Designing a minibinder against a methyltransferase domain protein

The starting design is a 65-residue minibinder that rests two helices against the strands and loops of its target, a methyltransferase type 11 domain-containing protein from Syntrophotalea acetylenica. All structures and outcomes here are model predictions, untested by experiment.

Target: MHNGHPGSRSSEPYLDKNAILEALAIRPGQIIVDAGCGSGYMTRLFARALGGAGRVYAIDRTAPEISDDEETPASAVIYPLTADITTVIPLPSGFVDLIYLSNVFHIFSEDQVGGFNRQVRRLLKPGGRLAIVDLVKRPTPIGPPLDMRRSPQELQGLIDLAPAGLFEVGEYFYLQLFGKKD

Starting design: SSSSSSSRAEEHLEELKPILQQFIDEAAEDSDDEEEVDQAREELQKILEEAMERVERRRRRRRRR

Modelled complex:
């Protein structure tokens, strides 16, 4: 049984943020959950794409200080929430248009995958989507060992939603979309 | 306007409260387990405290300006 690996490098410099935004096709006014938001790098990009009527719930076990230096009425409100995305997210059922999870899924245990699936199904509106970004399952200069990674096909077997598109979002990363049936 | 900026932070907090309350109400209806509902209330309190701290930080910056 492996306890993980010594620290991993930040993925932010390697992500193609324009490809991510294009794949997500964010529409003004949507409600987005940035699950495992970290420093809020993508959170701020989502807020801009959403416009002033949208909302981003930035969720992490320790809510980071997200800078308000660029907060404007033209950007969506960012709500930092301290929560565990694999047990309970304190938002109402059917509330969210899009859940985004980047570089977090490969850390989940089997129980955490189950809990995450339950929260995703509970939170998403009909027609809502889940986007998972993670490392490709081949040798790369960054990231955990290959045996800790999930290919898009393996991911599709672990997520209780229908696959809805697969995108390259940087040299070493994929984005797998899932859609909520019904 | 600095008044608008402070007002937006207070508006965000007032918008968040009913959303969190709706979650609590759902948890209370769906669960016979008082411990689970109490955990949900504790999470709500923590979120509100963090949101109130953000409002206070903006008020301090506004006074400084």
């Amino acid at each position: 049984m492996h306890n993980g690996h010594p620290g991993s490098r930040s993925s932010e410099p390697y992500l193609d943020k324009n490809a991510i935004l294009e794949a997500l096709a964010i529409r003004p006014g949507q409600i987005i959950v940035d699950a495992g938001c970290g420093s809020g790098y993508m959170t701020r990009l989502f807020a801009r794409a959403l416009g002033g009527a949208g909302r981003v719930y930035a969720i992490d076990r320790t809510a980071p200080e997200i800078s308000d230096d660029e907060e404007t009425p033209a950007s969506a409100v960012i709500y930092p929430l301290t929560a565990d995305i694999t047990t309970v997210i304190p938002l109402p059922s059917g509330f969210v248009d899009l859940i985004y999870l980047s570089n977090v899924f490969h850390i989940f245990s089997e129980d955490q995958v189950g809990g995450f699936n339950r929260q995703v199904r509970r939170l998403l509106k009909p027609g809502g989507r889940l986007a998972i970004v993670d490392l490709v399952k081949r040798p790369t200069p960054i990231g955990p060992p290959l045996d800790m990674r999930r290919s898009p096909q393996e991911l599709q077997g672990l997520i209780d939603l229908a696959p809805a598109g697969l995108f390259e979002v940087g040299e070493y990363f994929y984005l797998q979309l899932f859609g909520k049936k019904d | 306007s600095s008044s608008s900026s402070s007002s937006r932070a207070e508006e965000h907090l007032e918008e968040l409260k009913p959303i969190l309350q709706q979650f609590i109400d759902e948890a209370a209806e769906d669960s016979d387990d008082e411990e689970e509902v109490d955990q949900a209330r504790e999470e709500l309190q923590k979120i509100l405290e963090e949101a109130m701290e953000r409002v206070e930080r903006r008020r301090r910056r506004r006074r400084r300006r």

On binder helix 1, H12, E15 and L16 follow the target strand carrying V77, Y79 and L81, while I19, Q22, F23 and E26 meet the target loop from V88 to F95. On helix 2, I47, E50 and R54 lie along target P80 to T82, and R57 and R58 pair with target E65 and D68. Each candidate edits the working design, the best binder so far.

Problem. What does I47F+R57A do to helix 2?

Solution. It is predicted to weaken binding. F47 packs against target L81 and P90 as isoleucine did, so the larger ring finds no new partner, while A57 gives up the salt bridge to target E65. Either edit could be responsible.

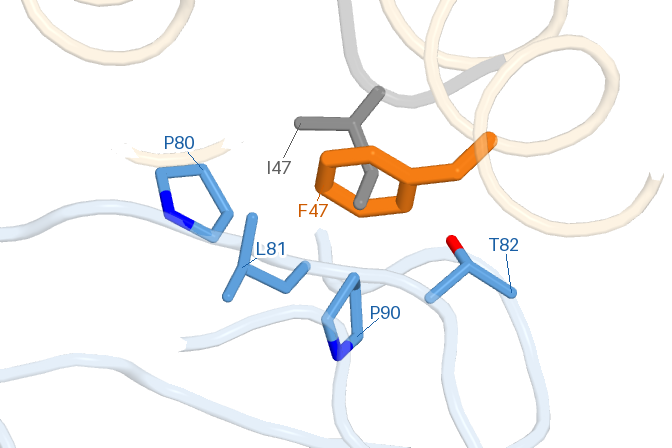
I47F beside target L81 and P90, with the old side chain gray, the new one orange and the target's residues blue. These views use one predicted model apiece and draw its polar contacts as dashes; the text goes by what most predictions agree on, which may be fewer bonds.

Problem. How does F23I+I47L fare, with an edit on each helix?

Solution. It ranks far worse, and the model cannot place it reliably. F23 had covered target V88, P90 and L91, and I47 had met L81 and P90. The replacements remain hydrophobic, suggesting that shape matters around P90, though this pair cannot show at which position.

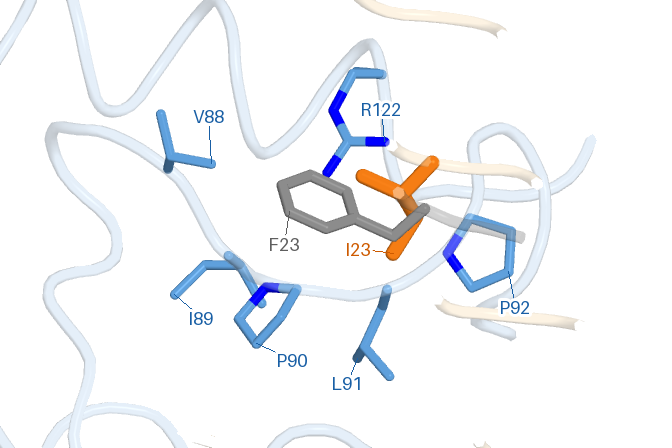
F23I with target V88, P90 and L91.

Problem. What about E26P+R61Y?

Solution. This is a much poorer predicted binder, with no dependable pose. E26 had lain against target P92 and hydrogen bonded to the side chain and backbone of S93, whereas R61 had no lasting contact. Proline cannot make those bonds and tends to disrupt helices, so it is the likelier culprit.

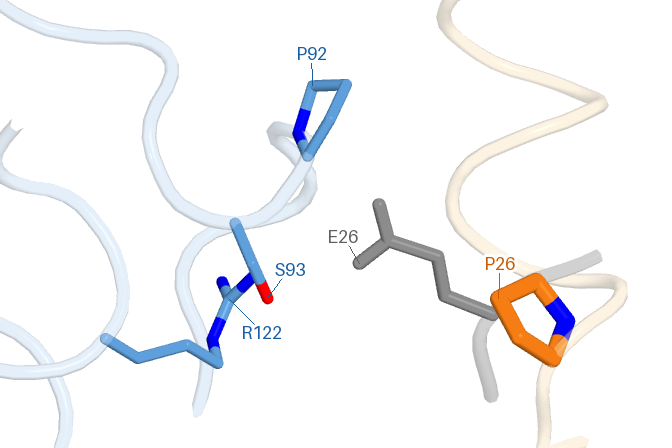
E26P near target P92, S93 and R122, with the variant laid onto the earlier design's pose.

Problem. Suppose helix 2 takes E43H+E50Q. What follows?

Solution. The candidate comes out ahead in the prediction and becomes the working design. E43 only grazed target V88, but H43 hydrogen bonds to the backbone of T82 and packs against A83 and P90. Q50 keeps its hydrogen bond to T82, and binder R54 gains one to the backbone of target P80. The histidine contacts, or shedding negative charge near an acidic target, could explain the gain.

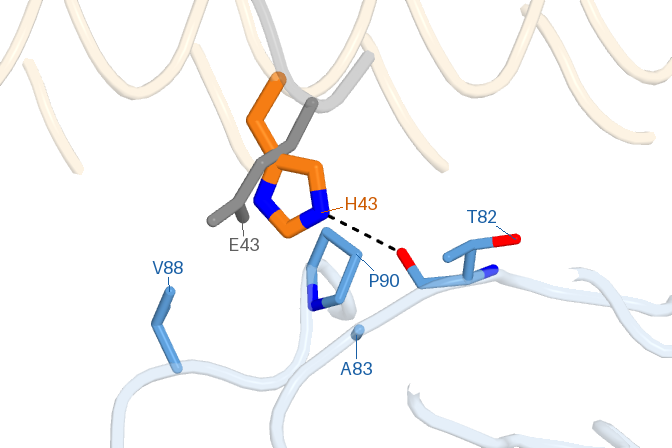
E43H among target T82, A83, V88 and P90.

Problem. What does F23I do by itself?

Solution. It is predicted to weaken binding greatly, and the pose becomes uncertain. This edit alone is therefore enough to do the damage. A short, branched isoleucine probably cannot span target V88, P90 and L91 as the flat ring does.

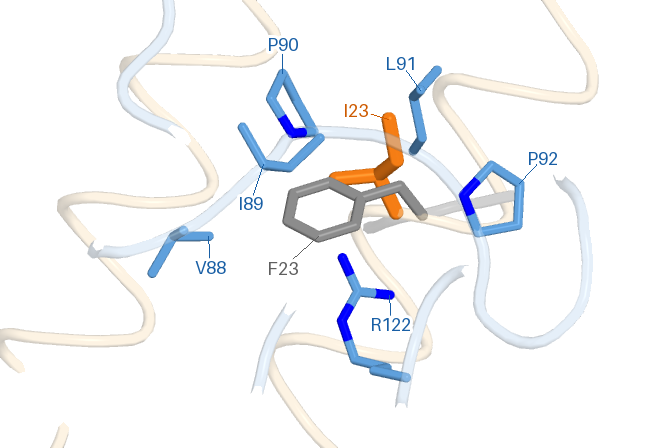
F23I facing target V88 through P92.

Problem. How do two valines, E26V+I47V, compare?

Solution. They rank far worse and leave no trustworthy pose. Valine cannot reproduce E26's hydrogen bonds to target S93 or the salt bridge it makes to R122 in this working design. V47 also has less reach toward target P90, so both edits may contribute.

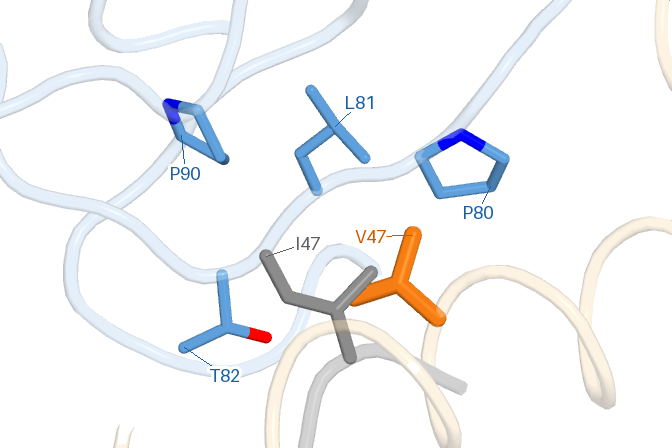
I47V near target L81 and P90.

Problem. Where does R8K+H43S land?

Solution. It comes out behind in the prediction. K8 still touches target E71 but lacks arginine's salt bridge, and S43 loses histidine's hold on T82, A83 and P90. That fits a useful role for H43 without isolating it.

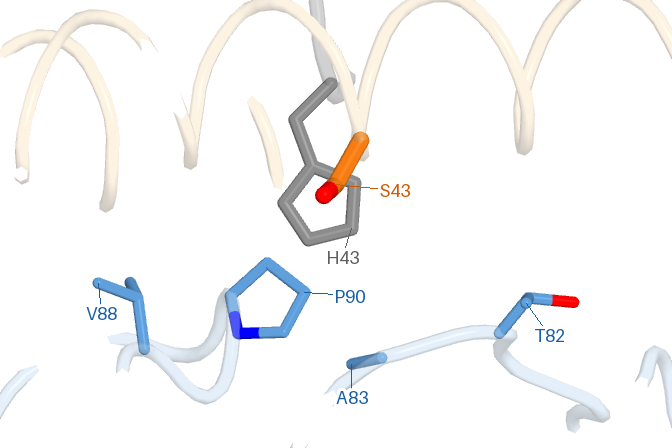
H43S with target T82, A83 and P90.

Problem. And H12N+R58K?

Solution. This better predicted binder becomes the working design. H12 rested on target V77, while N12 also reaches Y79 and hydrogen bonds to it through its own backbone. K58 keeps the salt bridge to target D68 and adds E71, although binder L16 loses touch with target L81. Either edit may supply the benefit.

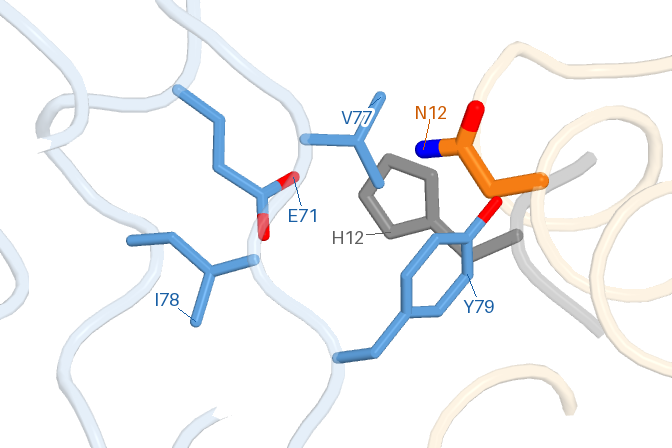
H12N beside target V77 and Y79.

Problem. With N12 and K58 in place, what does F23I do?

Solution. It again ranks far worse, with no reliable placement. The edits elsewhere evidently cannot compensate for removing the ring from target V88, P90 and L91.

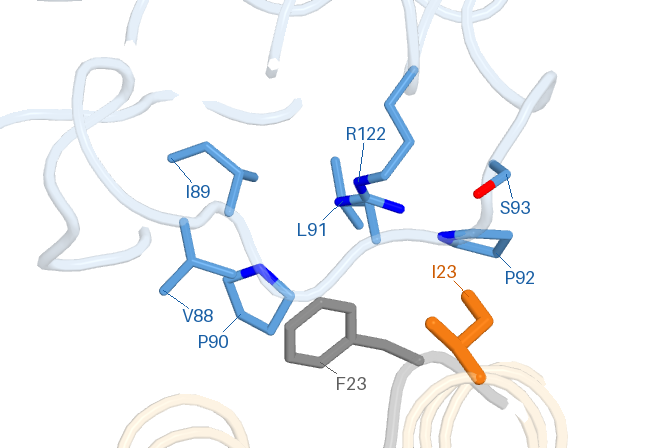
F23I alongside target V88 through S93.

Problem. What comes of I19T on helix 1?

Solution. It is predicted to weaken binding. T19 still meets target P92 and F95, but puts a smaller side chain with a hydroxyl against these nonpolar rings, probably a poorer match. Binder N12 also loses its backbone hydrogen bond to target Y79.

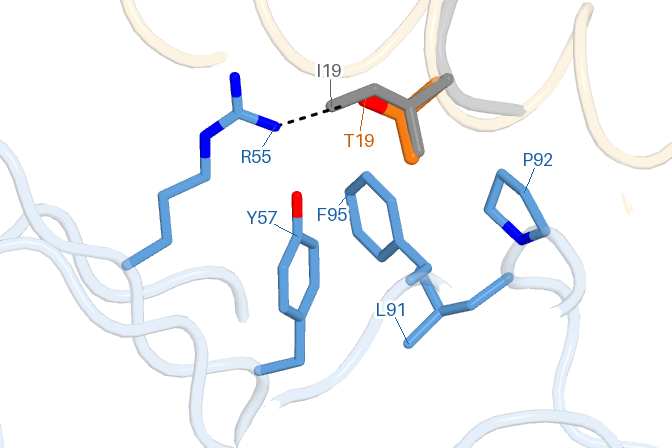
I19T beside target P92 and F95.

Problem. How does the chemically conservative pair F23L+E26D perform?

Solution. It falls far behind in the prediction, and its pose is unresolved. Leucine lacks the ring that covered target V88, P90 and L91, and aspartate keeps the charge but may be too short to reach S93. Their separate effects are unknown.

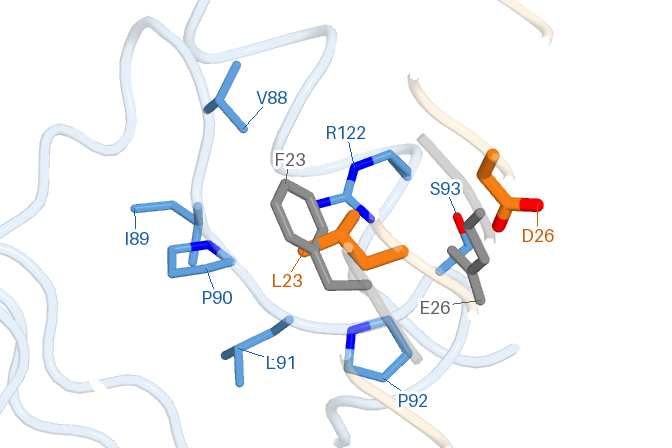
F23L and E26D along target V88 through S93, with R122.

Problem. What happens with I19A+R61M?

Solution. The result is a much poorer predicted binder that the model cannot dock with confidence. Alanine removes most of the side chain that met target P92 and F95. Methionine cannot keep the salt bridge that R61 now forms with target D68, so either loss could matter.

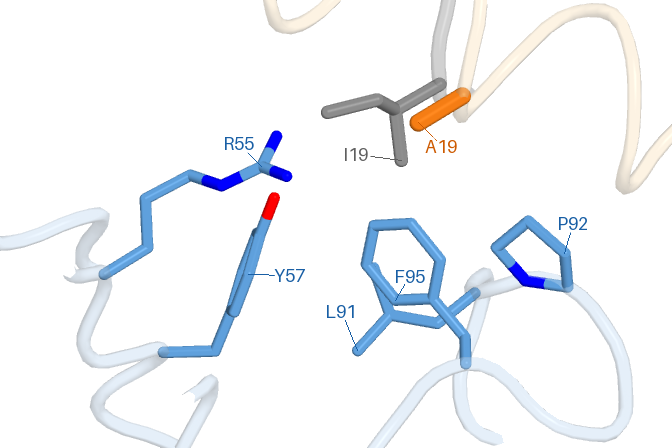
I19A near target P92 and F95.

Problem. How does E15N compare?

Solution. Predicted binding is about unchanged, and the working design keeps E15. Glutamate hydrogen bonded to target Y79, which the shorter asparagine only brushes. That bond seems dispensable, at least with a polar replacement.

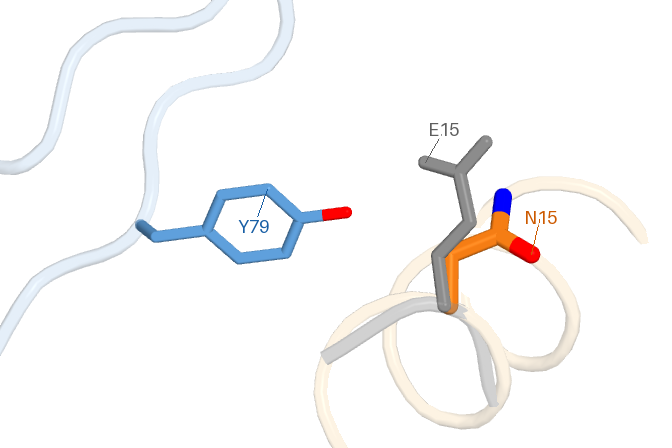
E15N next to target Y79.

Problem. What about E15I at the same position?

Solution. It ranks worse. I15 makes only glancing contact with target R55 and Y79. Since asparagine also lost the hydrogen bond at no clear cost, the trouble may be a branched, nonpolar side chain in polar surroundings.

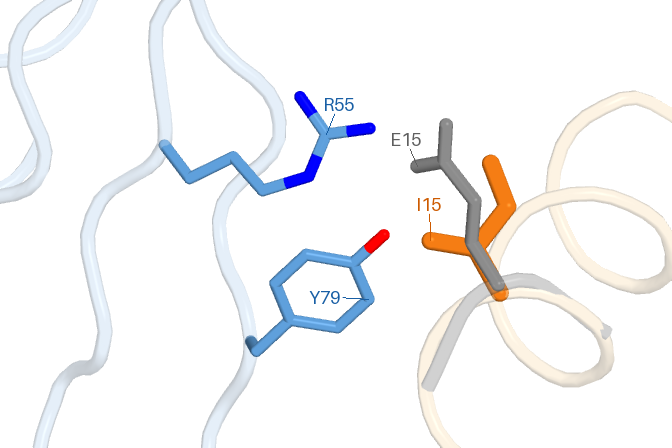
I15, from the edit E15I, with target R55 and Y79.

Problem. What does I19T+H43F give?

Solution. Binding is predicted to weaken sharply. T19 stays against target P92 and F95, while F43 trades histidine's contact with A83 and hydrogen bond to the T82 backbone for packing on V88. I19T alone cost less, suggesting that position 43 benefits from a ring able to hydrogen bond.

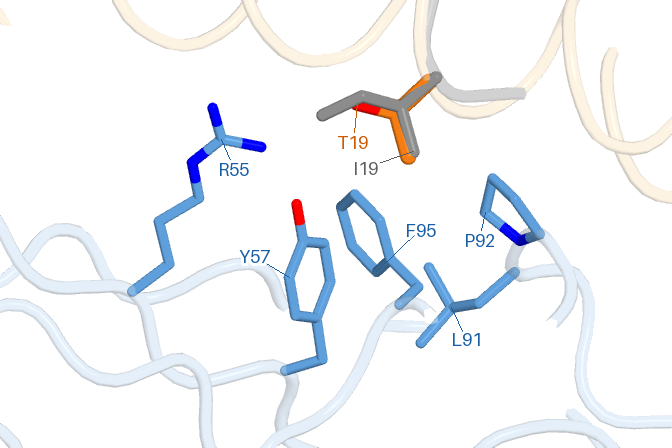
I19T with target L91, P92 and F95.

Problem. How does L44V on helix 2 fare?

Solution. It is predicted to strengthen binding and becomes the working design. L44 only skimmed target P90, and V44 has no persistent target contact, so the contacts do not explain the gain.

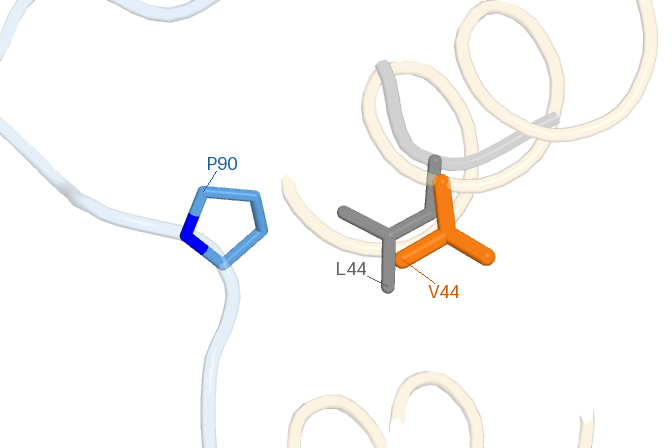
L44V near target P90.

Problem. What is the effect of N12L?

Solution. It comes out behind in the prediction. L12 still packs against target V77 and Y79, but the backbone hydrogen bond to Y79 disappears. Binder L16 and L20 gain contact with target L81 and P90 respectively, while binder E15, R54 and R61 lose polar links to target R55, P80 and D68. Leucine may shift the binder's seating unfavorably.

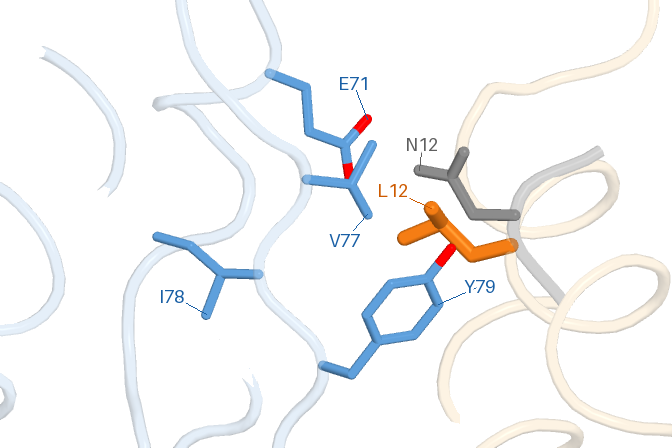
N12L beside target V77 and Y79.

The best design overall carries H12N+E43H+L44V+E50Q+R58K. It is a far better predicted binder than the start, and its interface is modelled with confidence.

Final design: SSSSSSSRAEENLEELKPILQQFIDEAAEDSDDEEEVDQAREHVQKILEQAMERVERKRRRRRRR

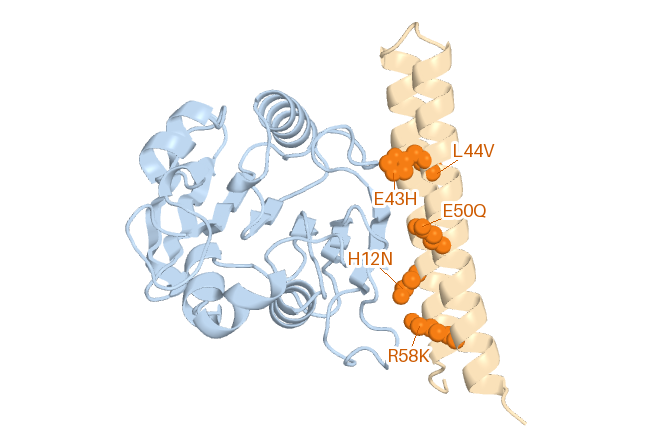
The whole final complex, with the target pale blue, the binder pale orange and side chains that differ from the start as orange spheres.

The predictions favor a hydrophobic center on the target's V88 to F95 loop. Binder F23 supplies an aromatic ring across target V88, P90 and L91, and I19 supplies nonpolar bulk against P92 and F95. I47 against target L81 and P90, and E26 reaching S93, also look worth keeping, although both were changed only alongside other edits.

Around that center, the predictions favor polar side chains: asparagine at binder position 12 by target V77 and Y79, glutamate or asparagine at 15, and histidine at 43 for the backbone of target T82, with Q50 also bonding to T82. Basic residues toward the end of helix 2 suit the target's acidic loop, though in the final model it is R61 rather than K58 that pairs with D68. Valine is preferred to leucine at 44, for unclear reasons. The changes to avoid are isoleucine at 23, a smaller side chain at 19, branched nonpolar residues at 12 or 15, and probably anything that removes the hydrogen bonds made by E26 or H43.